# An antibody Fv against a MerR family transcriptional regulator

The starting design was an antibody Fv that sat across two patches of its target, a MerR family transcriptional regulator, with one chain on each.

Target sequence: MESKKILHNVFQNIEVGIGEVSKVVGVSQRQLRYWEKKGYIKPISDDNSGVRRYNLSTLYLIVFIKEQLDNGFTLAAAFERSKDIKLKSKIVRTFFEHTFSDVEITDAEKGYGEIDLGDFRTEDGEKYHFKGVLDAHGRYVKIDK

Starting design: VH: QVQLQESGPGLVKPSETLSLTCTVSGFPVNDEDNHWVRQAPGKGLEWLGVIELDATTYYNTPFTSRLTISVDTSKNQFSLKLSSVTAADTAVYYCARETESGALHWGQGTLVTVSS VL: EIVLTQSPDFQSVTPKEKVTITCRASQSIGRFLHWYQQKPDQSPKLLIKHATESASGIPSRFSGSGSGTDFTLTINSLEAEDAATYYCQQNYMQPLTFGQGTKLEIK

Predicted starting complex, target first:
Amino acid sequence: MESKKILHNVFQNIEVGIGEVSKVVGVSQRQLRYWEKKGYIKPISDDNSGVRRYNLSTLYLIVFIKEQLDNGFTLAAAFERSKDIKLKSKIVRTFFEHTFSDVEITDAEKGYGEIDLGDFRTEDGEKYHFKGVLDAHGRYVKIDK
Amino acid sequence: QVQLQESGPGLVKPSETLSLTCTVSGFPVNDEDNHWVRQAPGKGLEWLGVIELDATTYYNTPFTSRLTISVDTSKNQFSLKLSSVTAADTAVYYCARETESGALHWGQGTLVTVSS
Amino acid sequence: EIVLTQSPDFQSVTPKEKVTITCRASQSIGRFLHWYQQKPDQSPKLLIKHATESASGIPSRFSGSGSGTDFTLTINSLEAEDAATYYCQQNYMQPLTFGQGTKLEIK
Repeated sequence: MESKKILHNVFQNIEVGIGEVSKVVGVSQRQLRYWEKKGYIKPISDDNSGVRRYNLSTLYLIVFIKEQLDNGFTLAAAFERSKDIKLKSKIVRTFFEHTFSDVEITDAEKGYGEIDLGDFRTEDGEKYHFKGVLDAHGRYVKIDK
Repeated sequence: QVQLQESGPGLVKPSETLSLTCTVSGFPVNDEDNHWVRQAPGKGLEWLGVIELDATTYYNTPFTSRLTISVDTSKNQFSLKLSSVTAADTAVYYCARETESGALHWGQGTLVTVSS
Repeated sequence: EIVLTQSPDFQSVTPKEKVTITCRASQSIGRFLHWYQQKPDQSPKLLIKHATESASGIPSRFSGSGSGTDFTLTINSLEAEDAATYYCQQNYMQPLTFGQGTKLEIK
């Protein structure tokens, strides 16, 4: 519990300089300042005497915008599309809450195993337990009551 | 106020390279994305490509092998070269600057005729 | 590539009448559509940006509507000076594309 809280604080306070973001993501520093001018991203500090730095959430936004540009979207369209990413992520996270509780290796040499996916309810309220399976038959789901 | 002016030869021989320059005044050329668009006589508008403020370029698919767009920040200009031209490349060529909305602000245009 | 199809291709119009020009996109482009006016021997001039927003200095008789795939340019009371070719243009995805144009003439 305390280690999870410490790790959360580390990720919330991580800062990355514009030069490193530019190198890693493949977006020029001039482009990043332009996205800032357009209001699409915001650095942690905006003073002109220091290096611009971004938090982790802004880094994910920069990566998303870059991926949209690589897929042929214009910058304005890429930013508009980014407005939904946080909500979509929350929907997925909420739906899969408490899943992936255990992984069992069934064949280490072939890389086969089972993943405990957790409990789900059907529309009529029946509860089922799901396991993901990777074996010689491929990729499938086992369903138990 | 921003003004864009195309310049270059009005006549180009087949198989040669069409070369045009757009001079930007009132605004640094590398503060926005800059585009080339053309219009064959009596026809519609055709987007050729863009040079972004960091000199990254994207070209319309039919032109990827023949088109080069470049920028010269010291002269506040960006340029177009279209190689191996034919009569089909006869058109009015426009330079344009991207506005805040992504819509285009156009130069006056220059007619380039490809003829022997 | 996103195809923009305008209708009509040509229209002869009496002054002071209402004119409607449509533009249909081959896929949803949100509001990333712009309208231009091109008079003979002139460069295109921006009329409407983002489907509905008038550009600076554009007469109030020009208006735009729509989103997604169906867009409309309306001239509420046509003036003689509005004789021109009108183009829609999308900037949702590269390559940027234009409609084929709508030519308006005055009767």

Residues are numbered sequentially along each chain, not by an antibody scheme. All structures and changes in binding were predicted by computation, and none was checked by measurement.

The heavy chain covered a mostly helical stretch from target Ser28 to Lys38. Its CDR-H1 loop met Arg30 and Tyr34, CDR-H2 gathered around Gln31, and CDR-H3 reached Lys38. On the light-chain side, CDR-L3 ran along the target's Gly72 to Thr74 loop, while CDR-L1 rested on the helix that follows.

Each round made one mutation in the parent sequence, the best design up to that point.

## The light-chain loops

In round 1, light-chain Q94R in CDR-L3 was predicted to bind better and was carried forward. Gln94 had made a backbone-to-backbone hydrogen bond with target Gly72. Arginine kept it, lay against Gly72, and added hydrogen bonds to the backbone of target Leu69 and Phe73. Its long side chain, rich in donors, suits exposed carbonyls, which probably outweighed the loss of one hydrogen bond between light-chain Tyr92 and target Thr74.

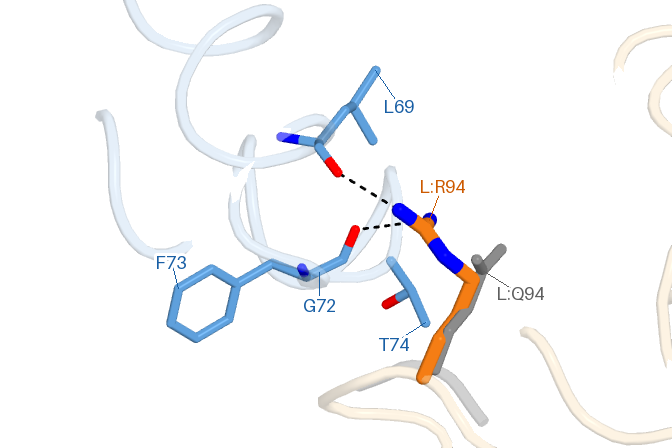
Light-chain Q94R, with the old side chain in gray, the new one in orange, and target Leu69, Gly72, Phe73 and Thr74 in blue. In every panel, a dashed line is a polar contact in that particular model; the description keeps to bonds found in a majority of the models.

Round 2 tried light-chain R31K in CDR-L1, and predicted binding stayed about the same. Neither positively charged side chain made a lasting contact with the target, and arginine remained.

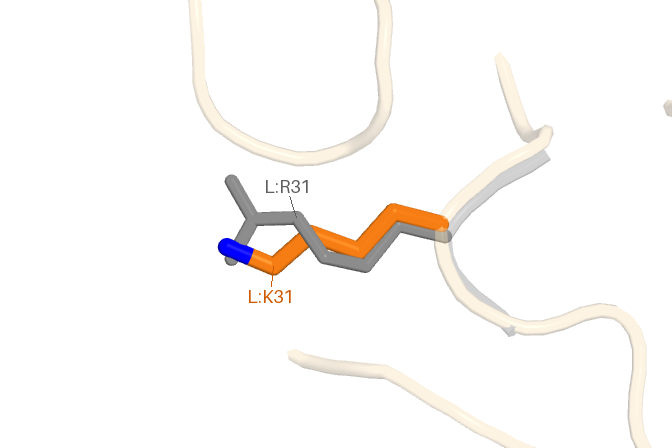
Light-chain R31K, with no target residue near enough to draw.

## CDR-H1 and CDR-H2 along the Tyr34 helix

Heavy-chain D33P, in round 3, was computed to be favorable and joined the parent sequence. Asp33 had no consistent partner on the target, whereas proline settled against target Tyr34. Proline's nonpolar ring pairs well with aromatic rings, and its restricted backbone may also have steadied CDR-H1.

Nearby, heavy-chain Glu32 gained a salt bridge to target Lys37 and heavy-chain Asp54 packed against target Ser28, though heavy-chain Glu52 lost its hydrogen bond to target Gln31. Light-chain Tyr92 recovered its lost bond to target Thr74.

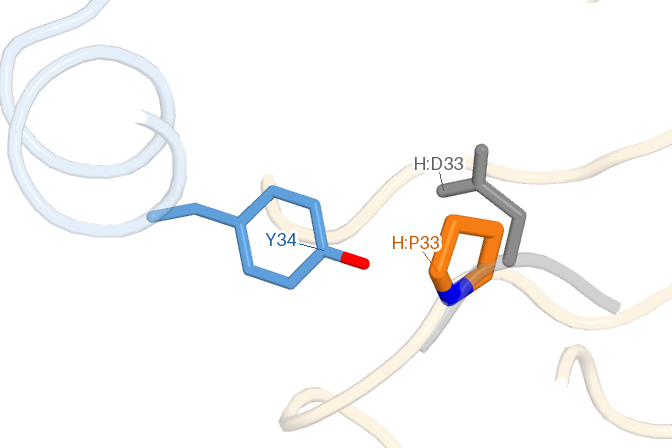
Heavy-chain D33P beside target Tyr34.

Round 4 brought heavy-chain E32V, which was computed to be neutral and was not kept. Glu32 had leaned on target Tyr34, hydrogen-bonded to it and paired with target Lys37, while valine only grazed Tyr34. Exposed polar contacts may have earned little more than the cost of shedding water to form them.

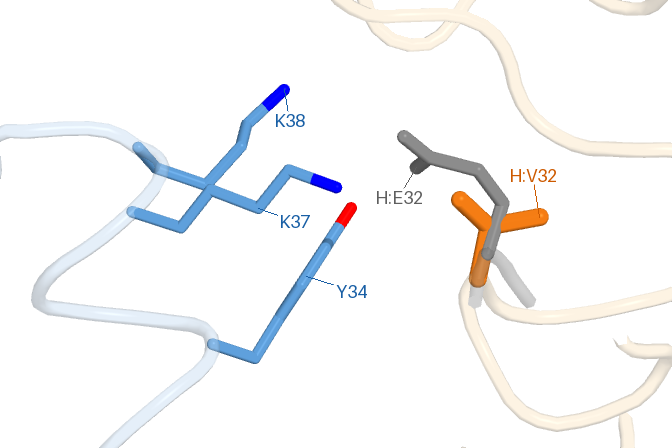
Heavy-chain E32V with target Tyr34, Lys37 and Lys38.

In round 5, heavy-chain E52D in CDR-H2 left predicted binding essentially unchanged. Glutamate had only brushed target Gln31, and the shorter aspartate formed a hydrogen bond with it. That bond brought no evident advantage, so Glu52 stayed.

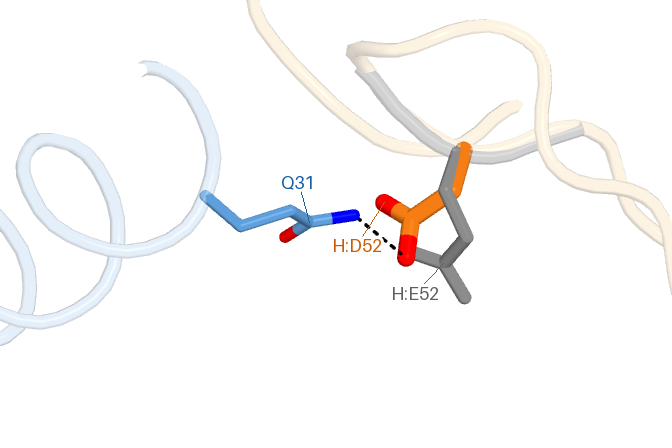
Heavy-chain E52D next to target Gln31.

The round 6 variant, heavy-chain E32L, was predicted to bind about as well as the parent sequence. Leucine preserved the packing against target Tyr34 but could supply neither the hydrogen bond nor the salt bridge to target Lys37. A larger nonpolar side chain thus did no more than valine, and it was set aside.

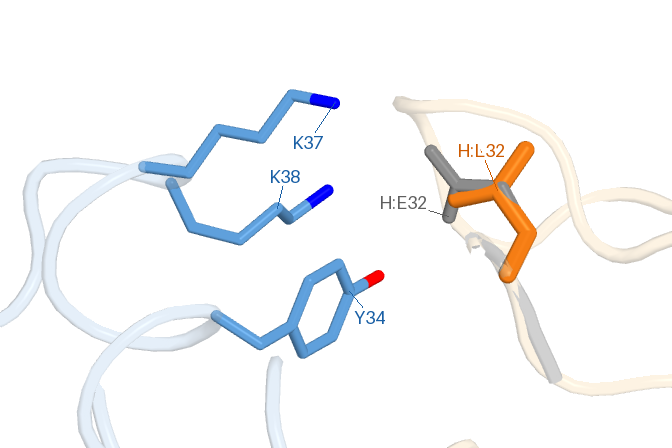
Heavy-chain E32L with target Tyr34, Lys37 and Lys38.

Heavy-chain D54T made no clear predicted difference in round 7. Asp54 had hydrogen-bonded to target Ser28 and rested against Ser28 and Gln31, whereas threonine merely skimmed target Arg30. Heavy-chain Leu53 gained packing against Gln31, and heavy-chain Asn30 lost a hydrogen bond to Arg30. The contacts did not explain why these losses cost so little. Aspartate was retained.

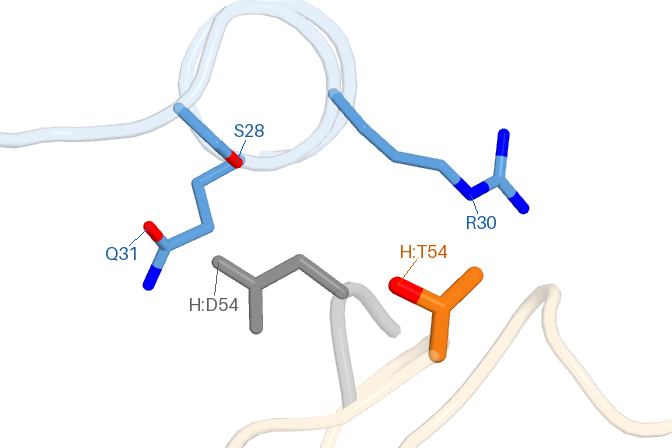
Heavy-chain D54T among target Ser28, Arg30 and Gln31.

Round 8 reversed a charge with heavy-chain E32K, and the computed effect was neutral. Lysine gave up glutamate's bonds to target Tyr34 and Lys37 and hardly reached Tyr34, while heavy-chain Glu100 gained a salt bridge to target Lys38. That could have compensated, but the valine and leucine results suggested more simply that this side chain mattered little. The parent sequence kept Glu32.

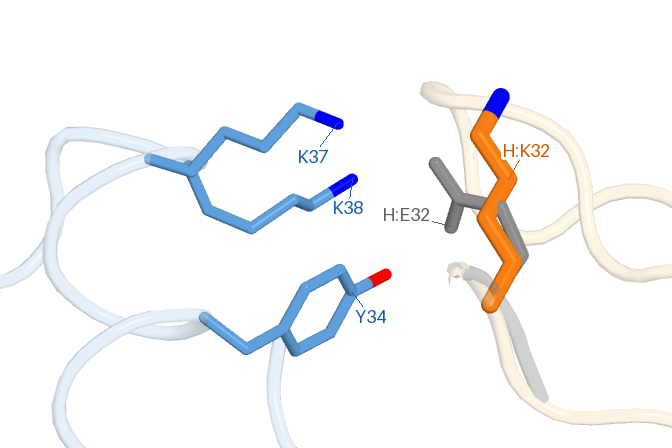
Heavy-chain E32K with target Tyr34, Lys37 and Lys38.

## CDR-L1 and the Ala76 to Glu80 surface

In round 9, light-chain F32Y was predicted to bind worse and was dropped. Phe32 had covered target Ala76, Ala77 and Glu80. Tyrosine added a hydrogen bond to Glu80 but no longer packed against Ala77. Accommodating the hydroxyl may have shifted the ring off the small nonpolar patch formed by the two alanines.

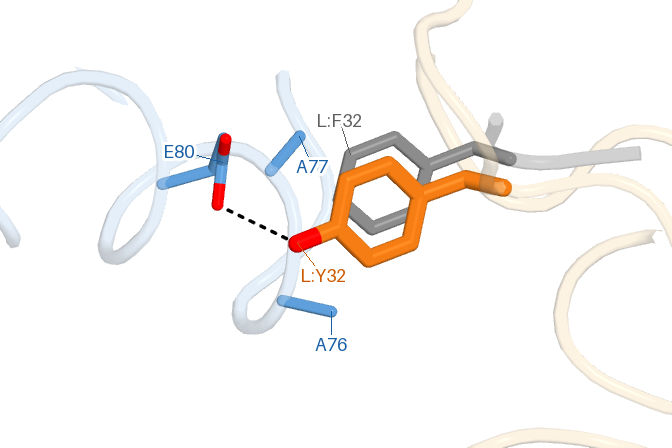
Light-chain F32Y facing target Ala76, Ala77 and Glu80.

## CDR-H3 near target Lys38

Round 10 shortened a side chain with heavy-chain E100D, which was computed to be neutral. Both residues hydrogen-bonded to target Lys38 through their own backbone, a contact that need not depend on side-chain length. Glu100 stayed.

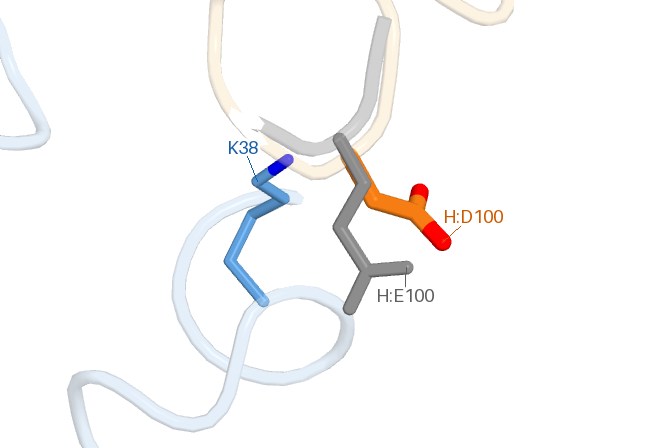
Heavy-chain E100D beside target Lys38.

Predicted binding held level for heavy-chain T99E in round 11. Like threonine, glutamate made only glancing contact with target Lys38. The added negative charge formed no salt bridge, and the mutation was not adopted.

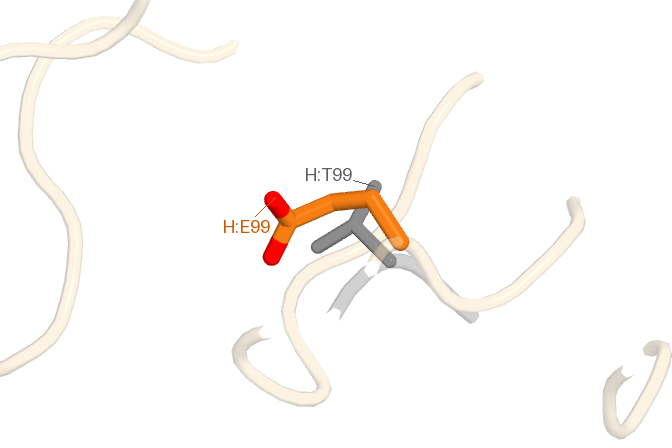
Heavy-chain T99E, with no target residue close enough to show.

## CDR-L3 around target Thr74

Light-chain L96S, in round 12, was computed to be unfavorable and was discarded. Leu96 had only lightly touched target Thr74, and serine had no stable target contact. Light-chain Arg94 gained packing against Thr74, but the heavy chain lost Glu32's salt bridge to target Lys37, Leu53's packing against target Arg30, and Asp54's hydrogen bond to target Ser28.

This part of CDR-L3 often lies between the two variable domains. A small polar residue there may have removed support that helped position the heavy-chain loops.

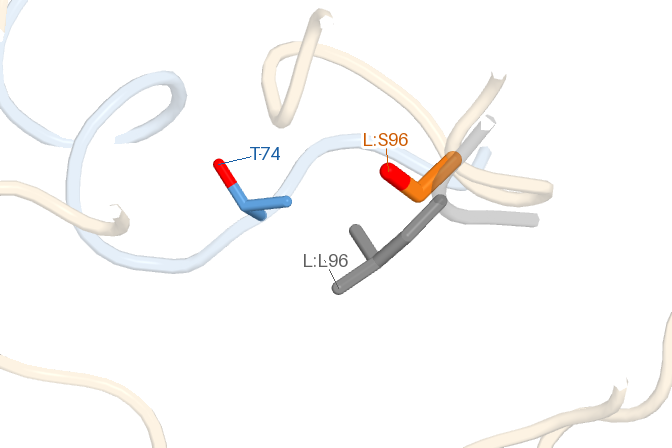
Light-chain L96S near target Thr74.

In round 13, light-chain N91L was predicted to bind much like the parent sequence and was not kept. The hydrogen bond to target Thr74 came from this residue's backbone, so it survived the switch to a nonpolar side chain.

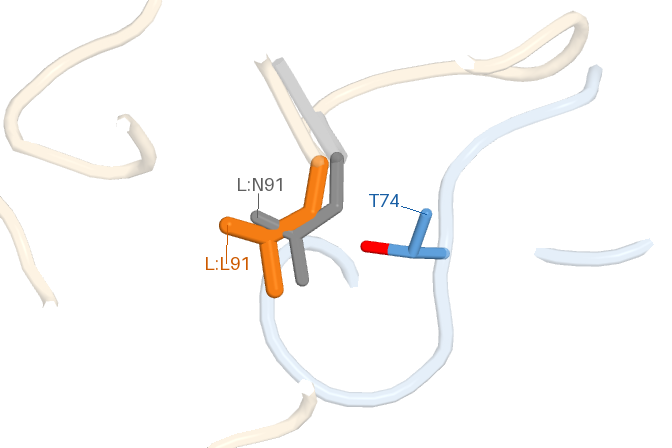
Light-chain N91L with target Thr74.

## CDR-H2 between target Arg30 and Tyr34

Round 14 tested heavy-chain L53V, which was predicted to bind better and entered the parent sequence. Leu53 had lain against target Arg30 and Tyr34, with a hydrogen bond from its backbone to Arg30. Valine kept that bond and nestled against target Gln31 and Tyr34.

Heavy-chain Asp54 gained packing against Arg30 and a hydrogen bond to Gln31, and the backbone of heavy-chain Asp31 bonded to target Lys37. The shorter, still nonpolar side chain plausibly let both loops fit the helix more closely.

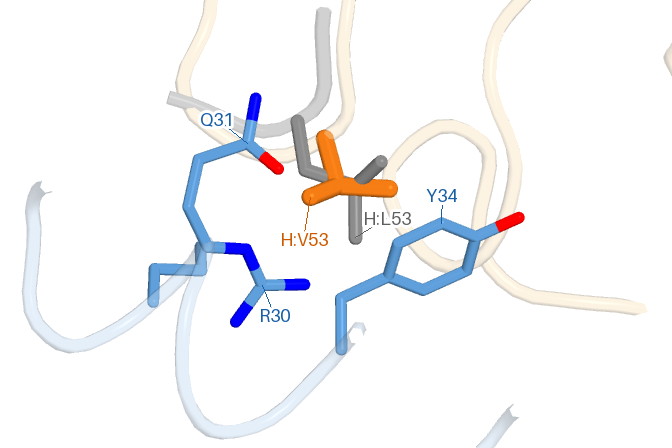
Heavy-chain L53V with target Arg30, Gln31 and Tyr34.

## The CDR3 loops of both chains

In round 15, light-chain Y92N left computed binding about where it was. Asparagine retained the packing against target Phe73 and the backbone-to-backbone bond with target Thr74. It lost tyrosine's other bond to Thr74, its contact with target Ala77 and its hydrogen bond to target Arg81. The shared contacts may have been the ones that counted. Tyr92 remained.

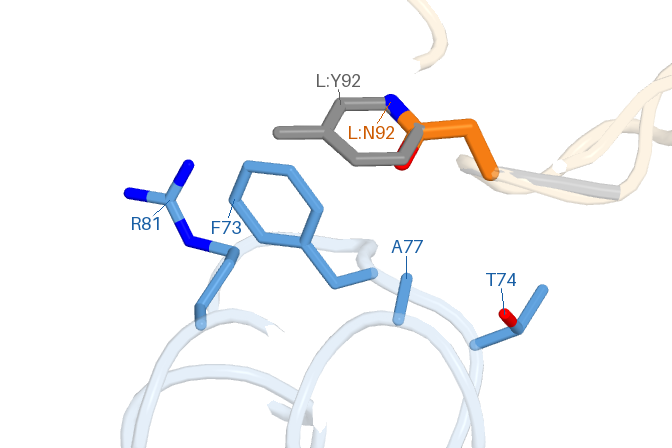
Light-chain Y92N with target Phe73, Thr74, Ala77 and Arg81.

Heavy-chain T99D was computed to be neutral in round 16. Aspartate, like threonine and glutamate, scarcely reached target Lys38, so neither length of acidic side chain paired with it. Thr99 stayed.

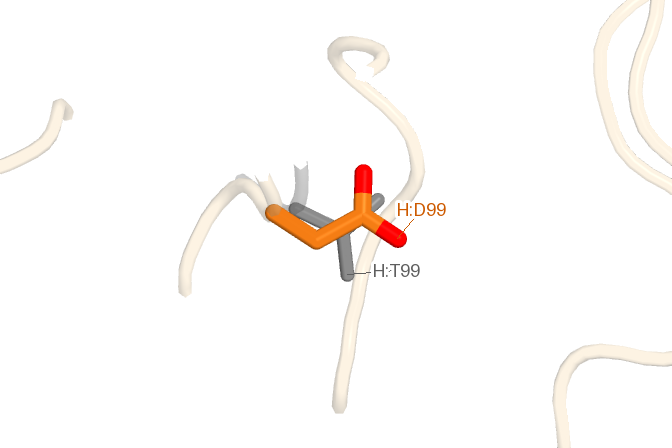
Heavy-chain T99D, with no target residue within drawing range.

Round 17 introduced light-chain N91T, with no appreciable change in predicted binding. Threonine made the same backbone hydrogen bond to target Thr74 as asparagine and leucine had, and Asn91 was kept.

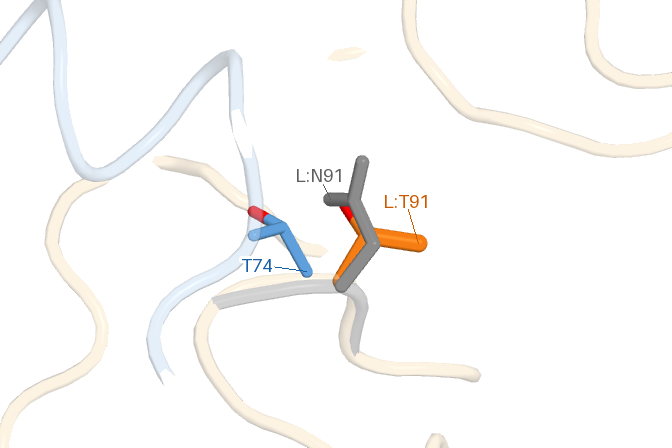
Light-chain N91T beside target Thr74.

## The whole interface

The best design was the round 14 variant, combining light-chain Q94R with heavy-chain D33P and L53V. It was predicted to bind far better than the start, and its interface was modelled with confidence.

Final design: VH: QVQLQESGPGLVKPSETLSLTCTVSGFPVNDEPNHWVRQAPGKGLEWLGVIEVDATTYYNTPFTSRLTISVDTSKNQFSLKLSSVTAADTAVYYCARETESGALHWGQGTLVTVSS VL: EIVLTQSPDFQSVTPKEKVTITCRASQSIGRFLHWYQQKPDQSPKLLIKHATESASGIPSRFSGSGSGTDFTLTINSLEAEDAATYYCQQNYMRPLTFGQGTKLEIK

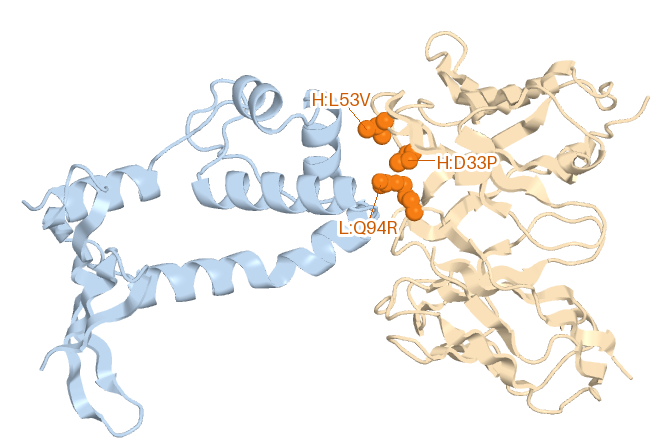
The final complex, with the target in pale blue, the binder in pale orange, and the side chains changed by light-chain Q94R and heavy-chain D33P and L53V as orange spheres.

On the target's Tyr34 helix, the predictions favored compact nonpolar side chains: proline at heavy-chain 33 and valine at heavy-chain 53. Heavy-chain Asn30 and Asp31 supplied polar partners for target Arg30, although neither was varied.

Along the target's Gly72 to Thr74 loop, they favored a long hydrogen-bond donor, arginine, at light-chain 94. Light-chain 91 and 92 kept backbone bonds to this loop and tolerated the substitutions tried. Heavy-chain 32, 52, 54, 99 and 100 were tolerant too, as was light-chain 31.

The changes to avoid were those that added polarity at light-chain Phe32 and Leu96. There the predictions preferred a plain aromatic ring over the target's alanines, and a bulky nonpolar residue at the base of CDR-L3, even though it hardly met the target.